# Minibinder variants against a nicotinate-nucleotide adenylyltransferase

The target is a probable nicotinate-nucleotide adenylyltransferase from Actinomycetota.

Target sequence: MGRARRRIGVLGGTFDPIHLGHLVAACEVRHRLALDELIFVPTGEPWQKQDRQVTAAEDRYIMTLLATDRSTFGVSRVDIDRTGPTFTVDTLRDLHAQHDPADLFFITGADTLAGLPTWREPDVLLELAHMVAVTRPGHELDAAPLPPSALTTVEIPGVDISSTICRERVARGEPIDYLVPAAVVEYIGKHQLYR

Starting binder: INFRDDSNSKNSKAPSKEEMETTLELHKYMDERGGQGSKELYQKVLKEFQKKKGLSDDEMDEVEDLYKQ

Modelled complex:
Amino acid sequence: MGRARRRIGVLGGTFDPIHLGHLVAACEVRHRLALDELIFVPTGEPWQKQDRQVTAAEDRYIMTLLATDRSTFGVSRVDIDRTGPTFTVDTLRDLHAQHDPADLFFITGADTLAGLPTWREPDVLLELAHMVAVTRPGHELDAAPLPPSALTTVEIPGVDISSTICRERVARGEPIDYLVPAAVVEYIGKHQLYR
Amino acid sequence: INFRDDSNSKNSKAPSKEEMETTLELHKYMDERGGQGSKELYQKVLKEFQKKKGLSDDEMDEVEDLYKQ
């Protein structure tokens, strides 16, 4: 009698910083899809032109670890350790190799998934993972060009927190307590991030 | 919700057919030019593509956001 395959969520993001909005989304998707694990994947160094200096990948990775300490969430370095630009298919290939046999669930915004036909190697990507579109309450879903068997939609609690707001508040000397986990607040202060 | 880039959270519209077609062309253009070989080369090839297609900075930003997935 074989065991059921593990169900692993994959939530990629810049996490500059990680905040409670990210954690709420992760918790809700893990619950609604009965996932066994959920892995945060911080992005590597950006290659595109940036309007701001993005915090070093190692700091973003550490903040993500601190935010998920004493939880069952994982954090993966697959994108940080890769040289060059990272495409979603690369992330999923690496995680597939590390966790097989497992069912992967790629978690992203519903609006982001509307562009999936333009992603690198979309057919391979769909073989590697099931797509999970998260939405906010009251948002209309744009049609993702996917069969229903390849896509699940999850409405998450509407938390109006963004990394941009967190960074701006720190720059103004305003508190971010309860917008990000306490250990992340301490890390930001100690390392003088966003000042 | 855009977990990869908070700076684009205000532009959560579905891409147009033209944006999608341009992005597919960018993938081909980058591959043909080895645009993933270094960060400097990536930026150079992107600028050449922008000029070739006559794209505004805003249009190029939207195409690049799609491309980076």

Nothing here is measured; every structure and outcome is a computed prediction.

## 1. S7->Q

Binder S7 sits in a loop and only grazes target T164. Predicted affinity following S7->Q, with the starting design as reference, increases, and the mutation is carried forward.

Q7 makes no lasting contact itself. Elsewhere, binder Q43 moves its hydrogen bond from the backbone of target W47 to that of Q48, packs against K49 and hydrogen-bonds to D51, while binder R4 leaves target T43. The benefit is probably indirect.

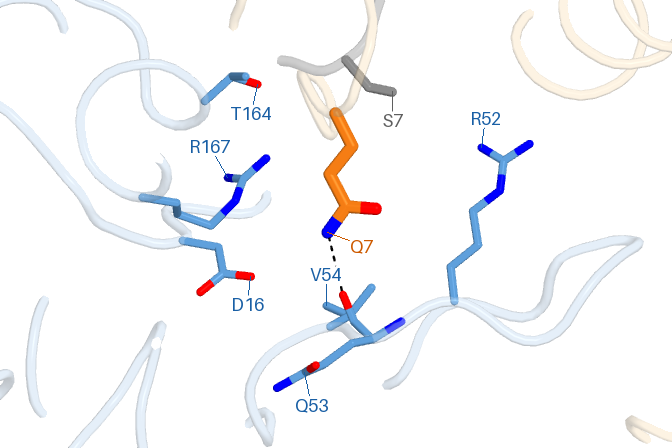
S7->Q with target D16, R52, Q53, V54, T164 and R167, showing the old side chain in gray, the new in orange and target residues in blue. The close-ups each come from a single predicted structure, whose polar contacts are dashed; the discussion ignores those that don't recur across predictions.

## 2. N8->R

The next binder loop residue, N8, has no settled partner on the target. Per the model, N8->R probably leaves recognition of the target intact, and the mutation is not kept.

R8 merely brushes target S162, and binder Q36 loses its packing against target P85. The added charge finds no salt bridge, which may be why it brings no gain.

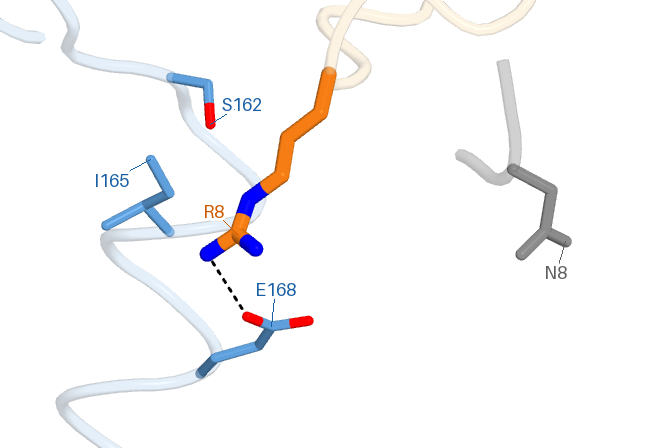
N8->R with target S162, I165 and E168, the old binder overlaid on the new pose.

## 3. K39->P

Binder K39, in helix 2, lies against target W47 and forms a salt bridge with D51. The predicted effect of K39->P on binding, judged against the best design so far, is neutral. Lysine stays.

Proline keeps the W47 packing without the salt bridge. Binder Q43 gives up target Q48, K49 and D51 and returns to the W47 backbone. The charge pair therefore looks dispensable.

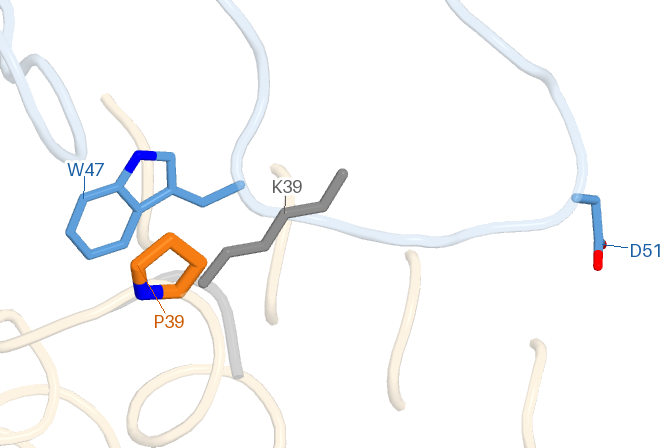
K39->P beside target W47 and D51.

## 4. Q7->S, S12->N, Q36->L, L46->M

In the binder's loops, Q7 has no regular contact, S12 skims target D111, and Q36 rests on target P85 and F87. Binder L46, in helix 2, meets target K49. The predicted affinity flag for these four mutations is sharply down, and none is kept.

The model cannot place this candidate reliably, so new contacts cannot be read and no single mutation can be blamed.

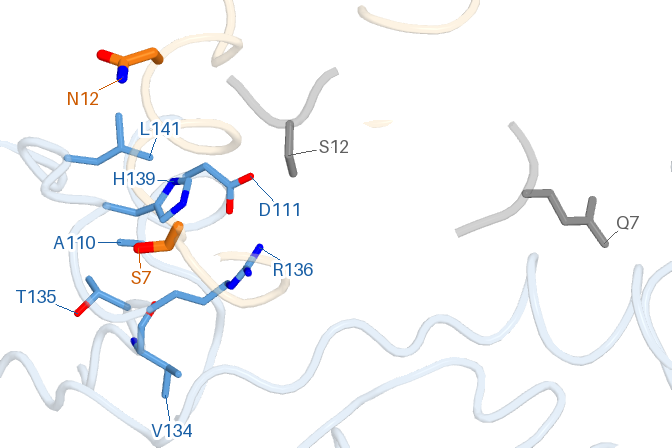
S12->N and Q7->S overlaid on the earlier design's pose, with target residues including D111, V134 and R136.

## 5. K39->I

Binder K39 still packs against target W47 and pairs with D51. With the best design so far as reference, computed affinity following K39->I decreases greatly. The mutation is dropped.

Isoleucine retains W47 but loses the salt bridge, and binder Y42, Q43 and L46 lose their contacts with target Q48, D51 and K49, respectively. Proline sheds the same charge harmlessly, so charge alone is an unlikely cause. The beta-branched side chain may instead disturb how helix 2 sits against this target loop.

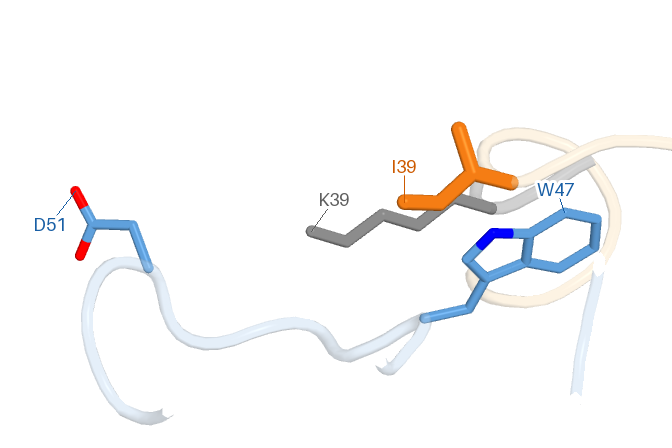
K39->I beside target W47 and D51.

## 6. F3->I

Binder loop residue F3 nestles among target L11, H22, A25, T108, G109 and V134. Per the model, F3->I probably impairs recognition of the target, so phenylalanine stays.

I3 reaches only T108, suggesting that a smaller, branched side chain cannot fill this largely nonpolar pocket as the ring does. Binder K39 and K68 pick up target P46 and Q48, respectively, while binder Q43 loses target Q48, K49 and D51.

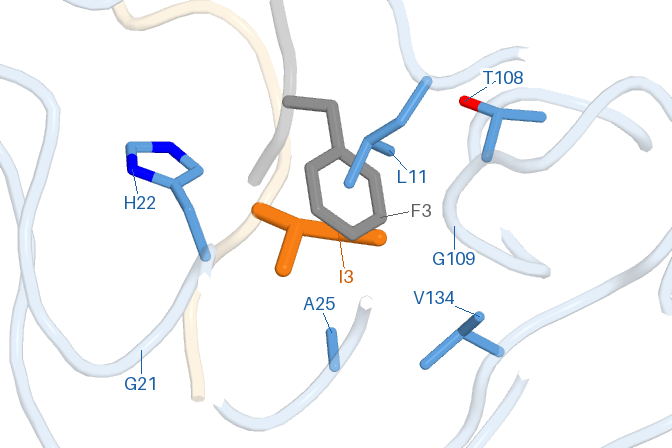
F3->I among target L11, G21, H22, A25, T108, G109 and V134.

## 7. Q50->M

Binder Q50, in helix 2, both hydrogen-bonds to and packs against target K49. The modelled effect of Q50->M on binding, judged against the best design so far, is a large reduction. Glutamine is retained.

No trustworthy pose emerges. Methionine has similar reach but lacks the amide oxygen that can accept a hydrogen bond from lysine, a plausible but unconfirmed cause.

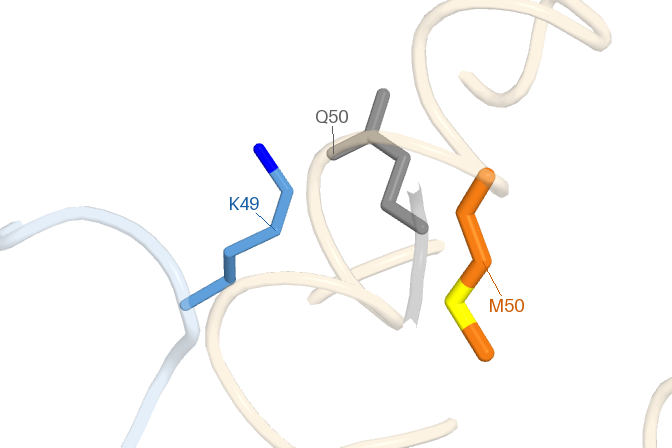
Q50->M with target K49, the variant overlaid on the earlier design's pose.

## 8. Q7->P

Binder Q7 makes no persistent contact from its loop. For Q7->P, the computed affinity flag is down, and the candidate is set aside.

Proline finds no partner either. Binder Y42 comes off target Q48, and binder Q43 loses its hydrogen bonds to target Q48 and D51. Proline's restricted backbone may reshape the loop and shift the binder's seating.

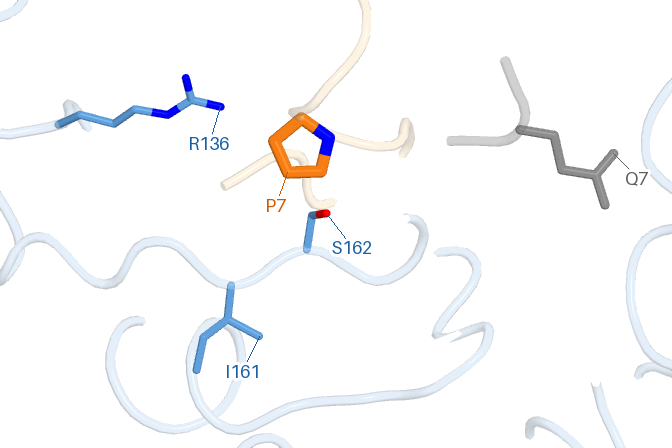
Q7->P with target R136, I161 and S162, the old binder overlaid on the new pose.

## 9. D5->Y

Binder loop residue D5 lightly touches target T14. Predicted affinity following D5->Y decreases relative to the best design so far, and aspartate stays.

The tyrosine ring settles on nothing, so it seems to add bulk without useful packing. Binder Q43 trades target Q48, K49 and D51 for the W47 backbone, and binder K68 gains target Q48. That Q43 shift also occurs in the neutral candidate 3, so it hardly explains the loss.

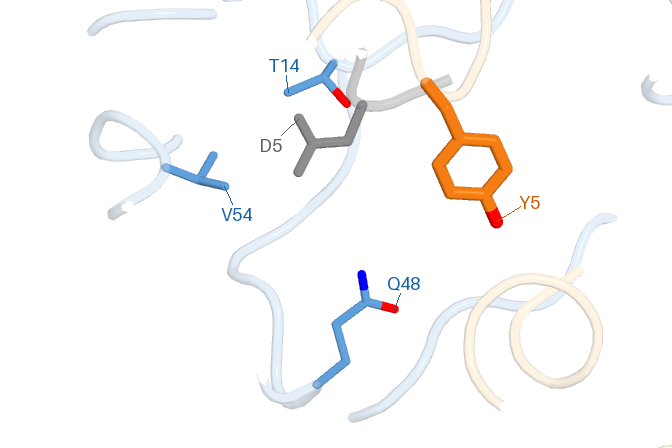
D5->Y with target T14, Q48 and V54.

## 10. V45->T

Binder V45, in helix 2, has no stable contact with the target. Per the model, V45->T probably enhances recognition of the target. It joins Q7 in the best design so far.

Threonine, similar in shape but polar, also stays off the target. Far along the chain, the backbone of binder I1 gains hydrogen bonds to target T112 and the G109 backbone. The effect appears indirect, and the contacts do not show how it arises.

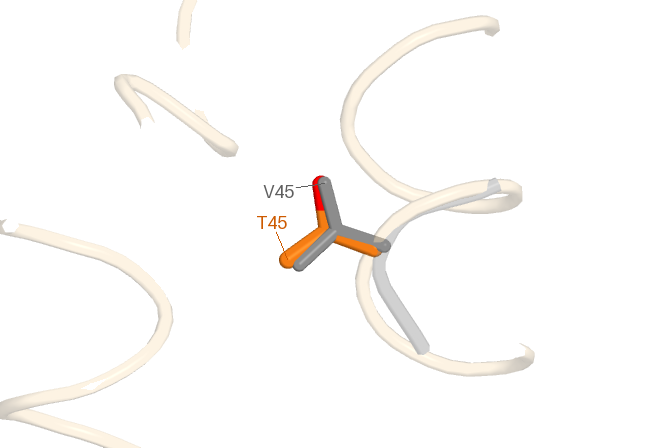
V45->T, with no target residue near enough to be drawn.

## 11. Q7->S, N8->R, L46->M, K68->L

Binder Q7 has no fixed partner, N8 grazes target S162, and L46 lies against target K49. Binder K68, in helix 3, hydrogen-bonds to the backbone of target W47. The predicted effect of these mutations on binding, judged against the best design so far, is an improvement. All four are carried forward.

L68 packs against target Q48 and P85, and R8 skims target Q48, K49 and Q50, while S7 and M46 hold no contact. Binder K39 and Q43 let go of target D51, and Q43 switches from the Q48 backbone to that of W47. Leucine's nonpolar packing is a plausible contributor, but no candidate isolates it. Q7->S and L46->M are tolerable here, which shifts suspicion in candidate 4 toward S12->N or Q36->L.

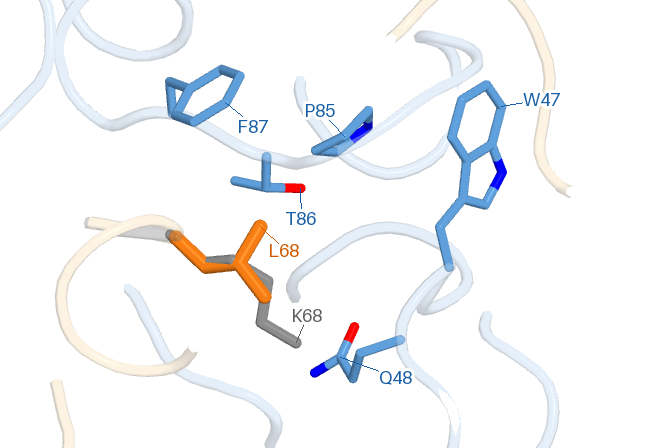
K68->L with target W47, Q48, P85, T86 and F87.

## 12. K13->R, D31->E, Q43->W, Q69->W

Binder loop residue K13 brushes target D111, D31 in helix 1 forms a salt bridge with target R120, and Q43 in helix 2 bonds to the target W47 backbone. The binder's terminal Q69 hydrogen-bonds through its backbone to target T88 and leans on W119. The predicted affinity flag for this set is flat, and it is not adopted.

R13 still brushes D111, and E31 loses the salt bridge. Both tryptophans keep the earlier contacts, with W43 adding target K49 and W69 adding target F106 and T112. Elsewhere, binder Q36, K39 and K47 gain contacts, while binder Y42 leaves target P85. Gains and losses may cancel.

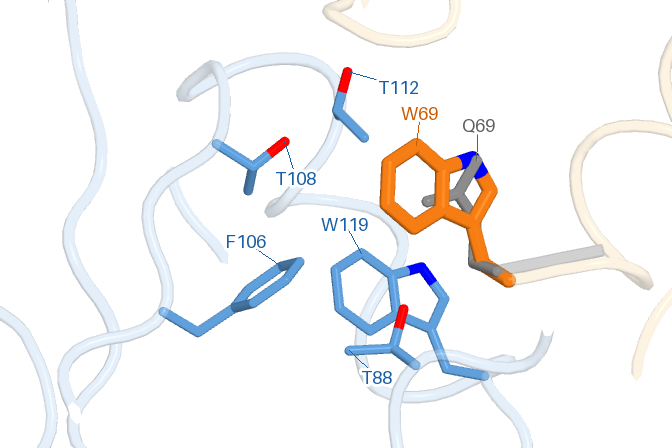
Q69->W with target T88, F106, T108, T112 and W119.

## 13. R4->K, R8->V, K39->R, L68->R

Binder loop residue R4 now lacks a steady partner, and R8 only skims target Q48 to Q50. Binder K39 rests on target W47, and binder L68 on target Q48 and P85. Computed affinity following these mutations decreases steeply from the best design so far, and none is kept.

K4 and V8 make no lasting contact. R39 keeps W47 and adds a salt bridge to target E45 and a hydrogen bond to the P46 backbone, while R68 keeps Q48 but loses P85. Lost nonpolar packing may matter, although the mutations cannot be separated. New polar contacts evidently do not guarantee a better prediction.

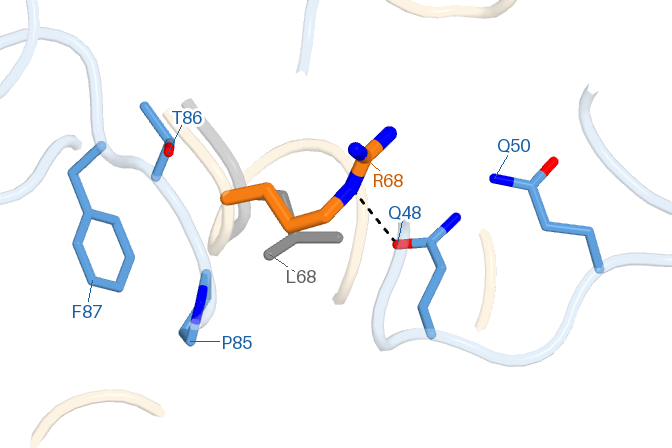
L68->R with target Q48, Q50, P85, T86 and F87.

## 14. I1->S

The binder's first residue, I1, makes glancing contact with target G109 and V134. Per the model, I1->S probably impairs recognition of the target. Isoleucine stays.

S1 just reaches target R136. Binder Y42 loses target Q48 and binder L68 loses target P85, though binder K39 gains a bond to the target P46 backbone. A nonpolar side chain may help seat this end of the chain, even with little direct contact.

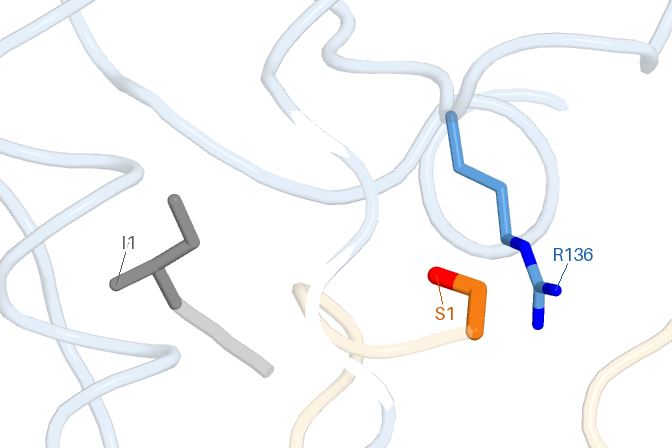
I1->S with target R136, the old binder overlaid on the new pose.

## 15. R8->E, P15->T, Q36->L, Y67->N

Binder R8 grazes target Q48 to Q50, and binder loop residue P15 sits against target A114 and G115. Binder Q36 and, in helix 3, Y67 both press on target F87. The predicted effect of these mutations on binding is a large reduction, and the best design so far stands.

The pose is too uncertain to interpret. Changing both partners of F87 could be costly, and Q36->L also appears in candidate 4, but it is never tested alone.

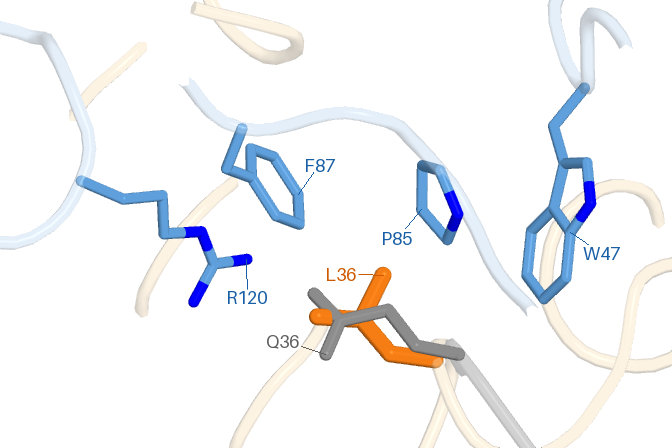
Q36->L with target W47, P85, F87 and R120.

## What the target wants from a binder

Candidate 11 is the best overall, with a confidently modelled interface and predicted binding far better than that of the start. It carries N8->R, V45->T, L46->M and K68->L, with position 7 back at serine.

Final binder: INFRDDSRSKNSKAPSKEEMETTLELHKYMDERGGQGSKELYQKTMKEFQKKKGLSDDEMDEVEDLYLQ

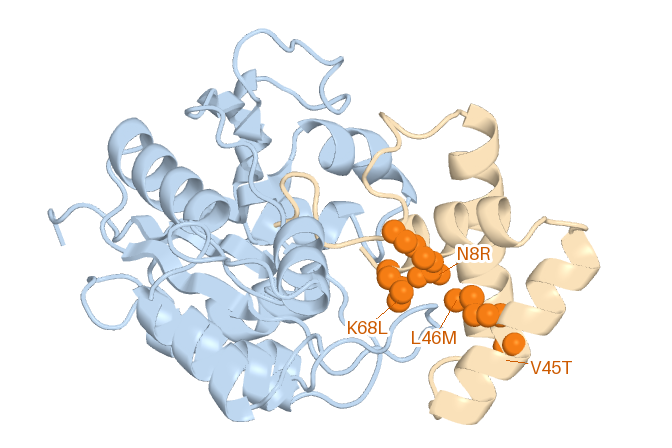
The final complex, with the target in pale blue, the binder in pale orange and side chains that differ from the start as orange spheres.

The predictions favor an aromatic ring at binder position 3, against target L11, H22 and V134, and a nonpolar residue at position 1. Binder P15, M20, T23 and L24 supply largely nonpolar packing along target A114 to T118. Binder H27 hydrogen-bonds to the T118 backbone, and the acidic D31 pairs with target R120.

Target W47, Q48, P85 and F87 are covered by binder Q36, K39, Y42, E64, Y67 and L68, where aromatic and aliphatic packing appears more useful than added salt bridges. Binder Q43 and the backbone of Q69 add hydrogen bonds to target W47 and T88, respectively. The predictions also favor threonine at binder position 45 and glutamine at 50.

They disfavor isoleucine at binder positions 3 and 39, serine at 1, tyrosine at 5, proline at 7 and methionine at 50. Leucine at 36 is suspect, though only on the evidence of combined mutations.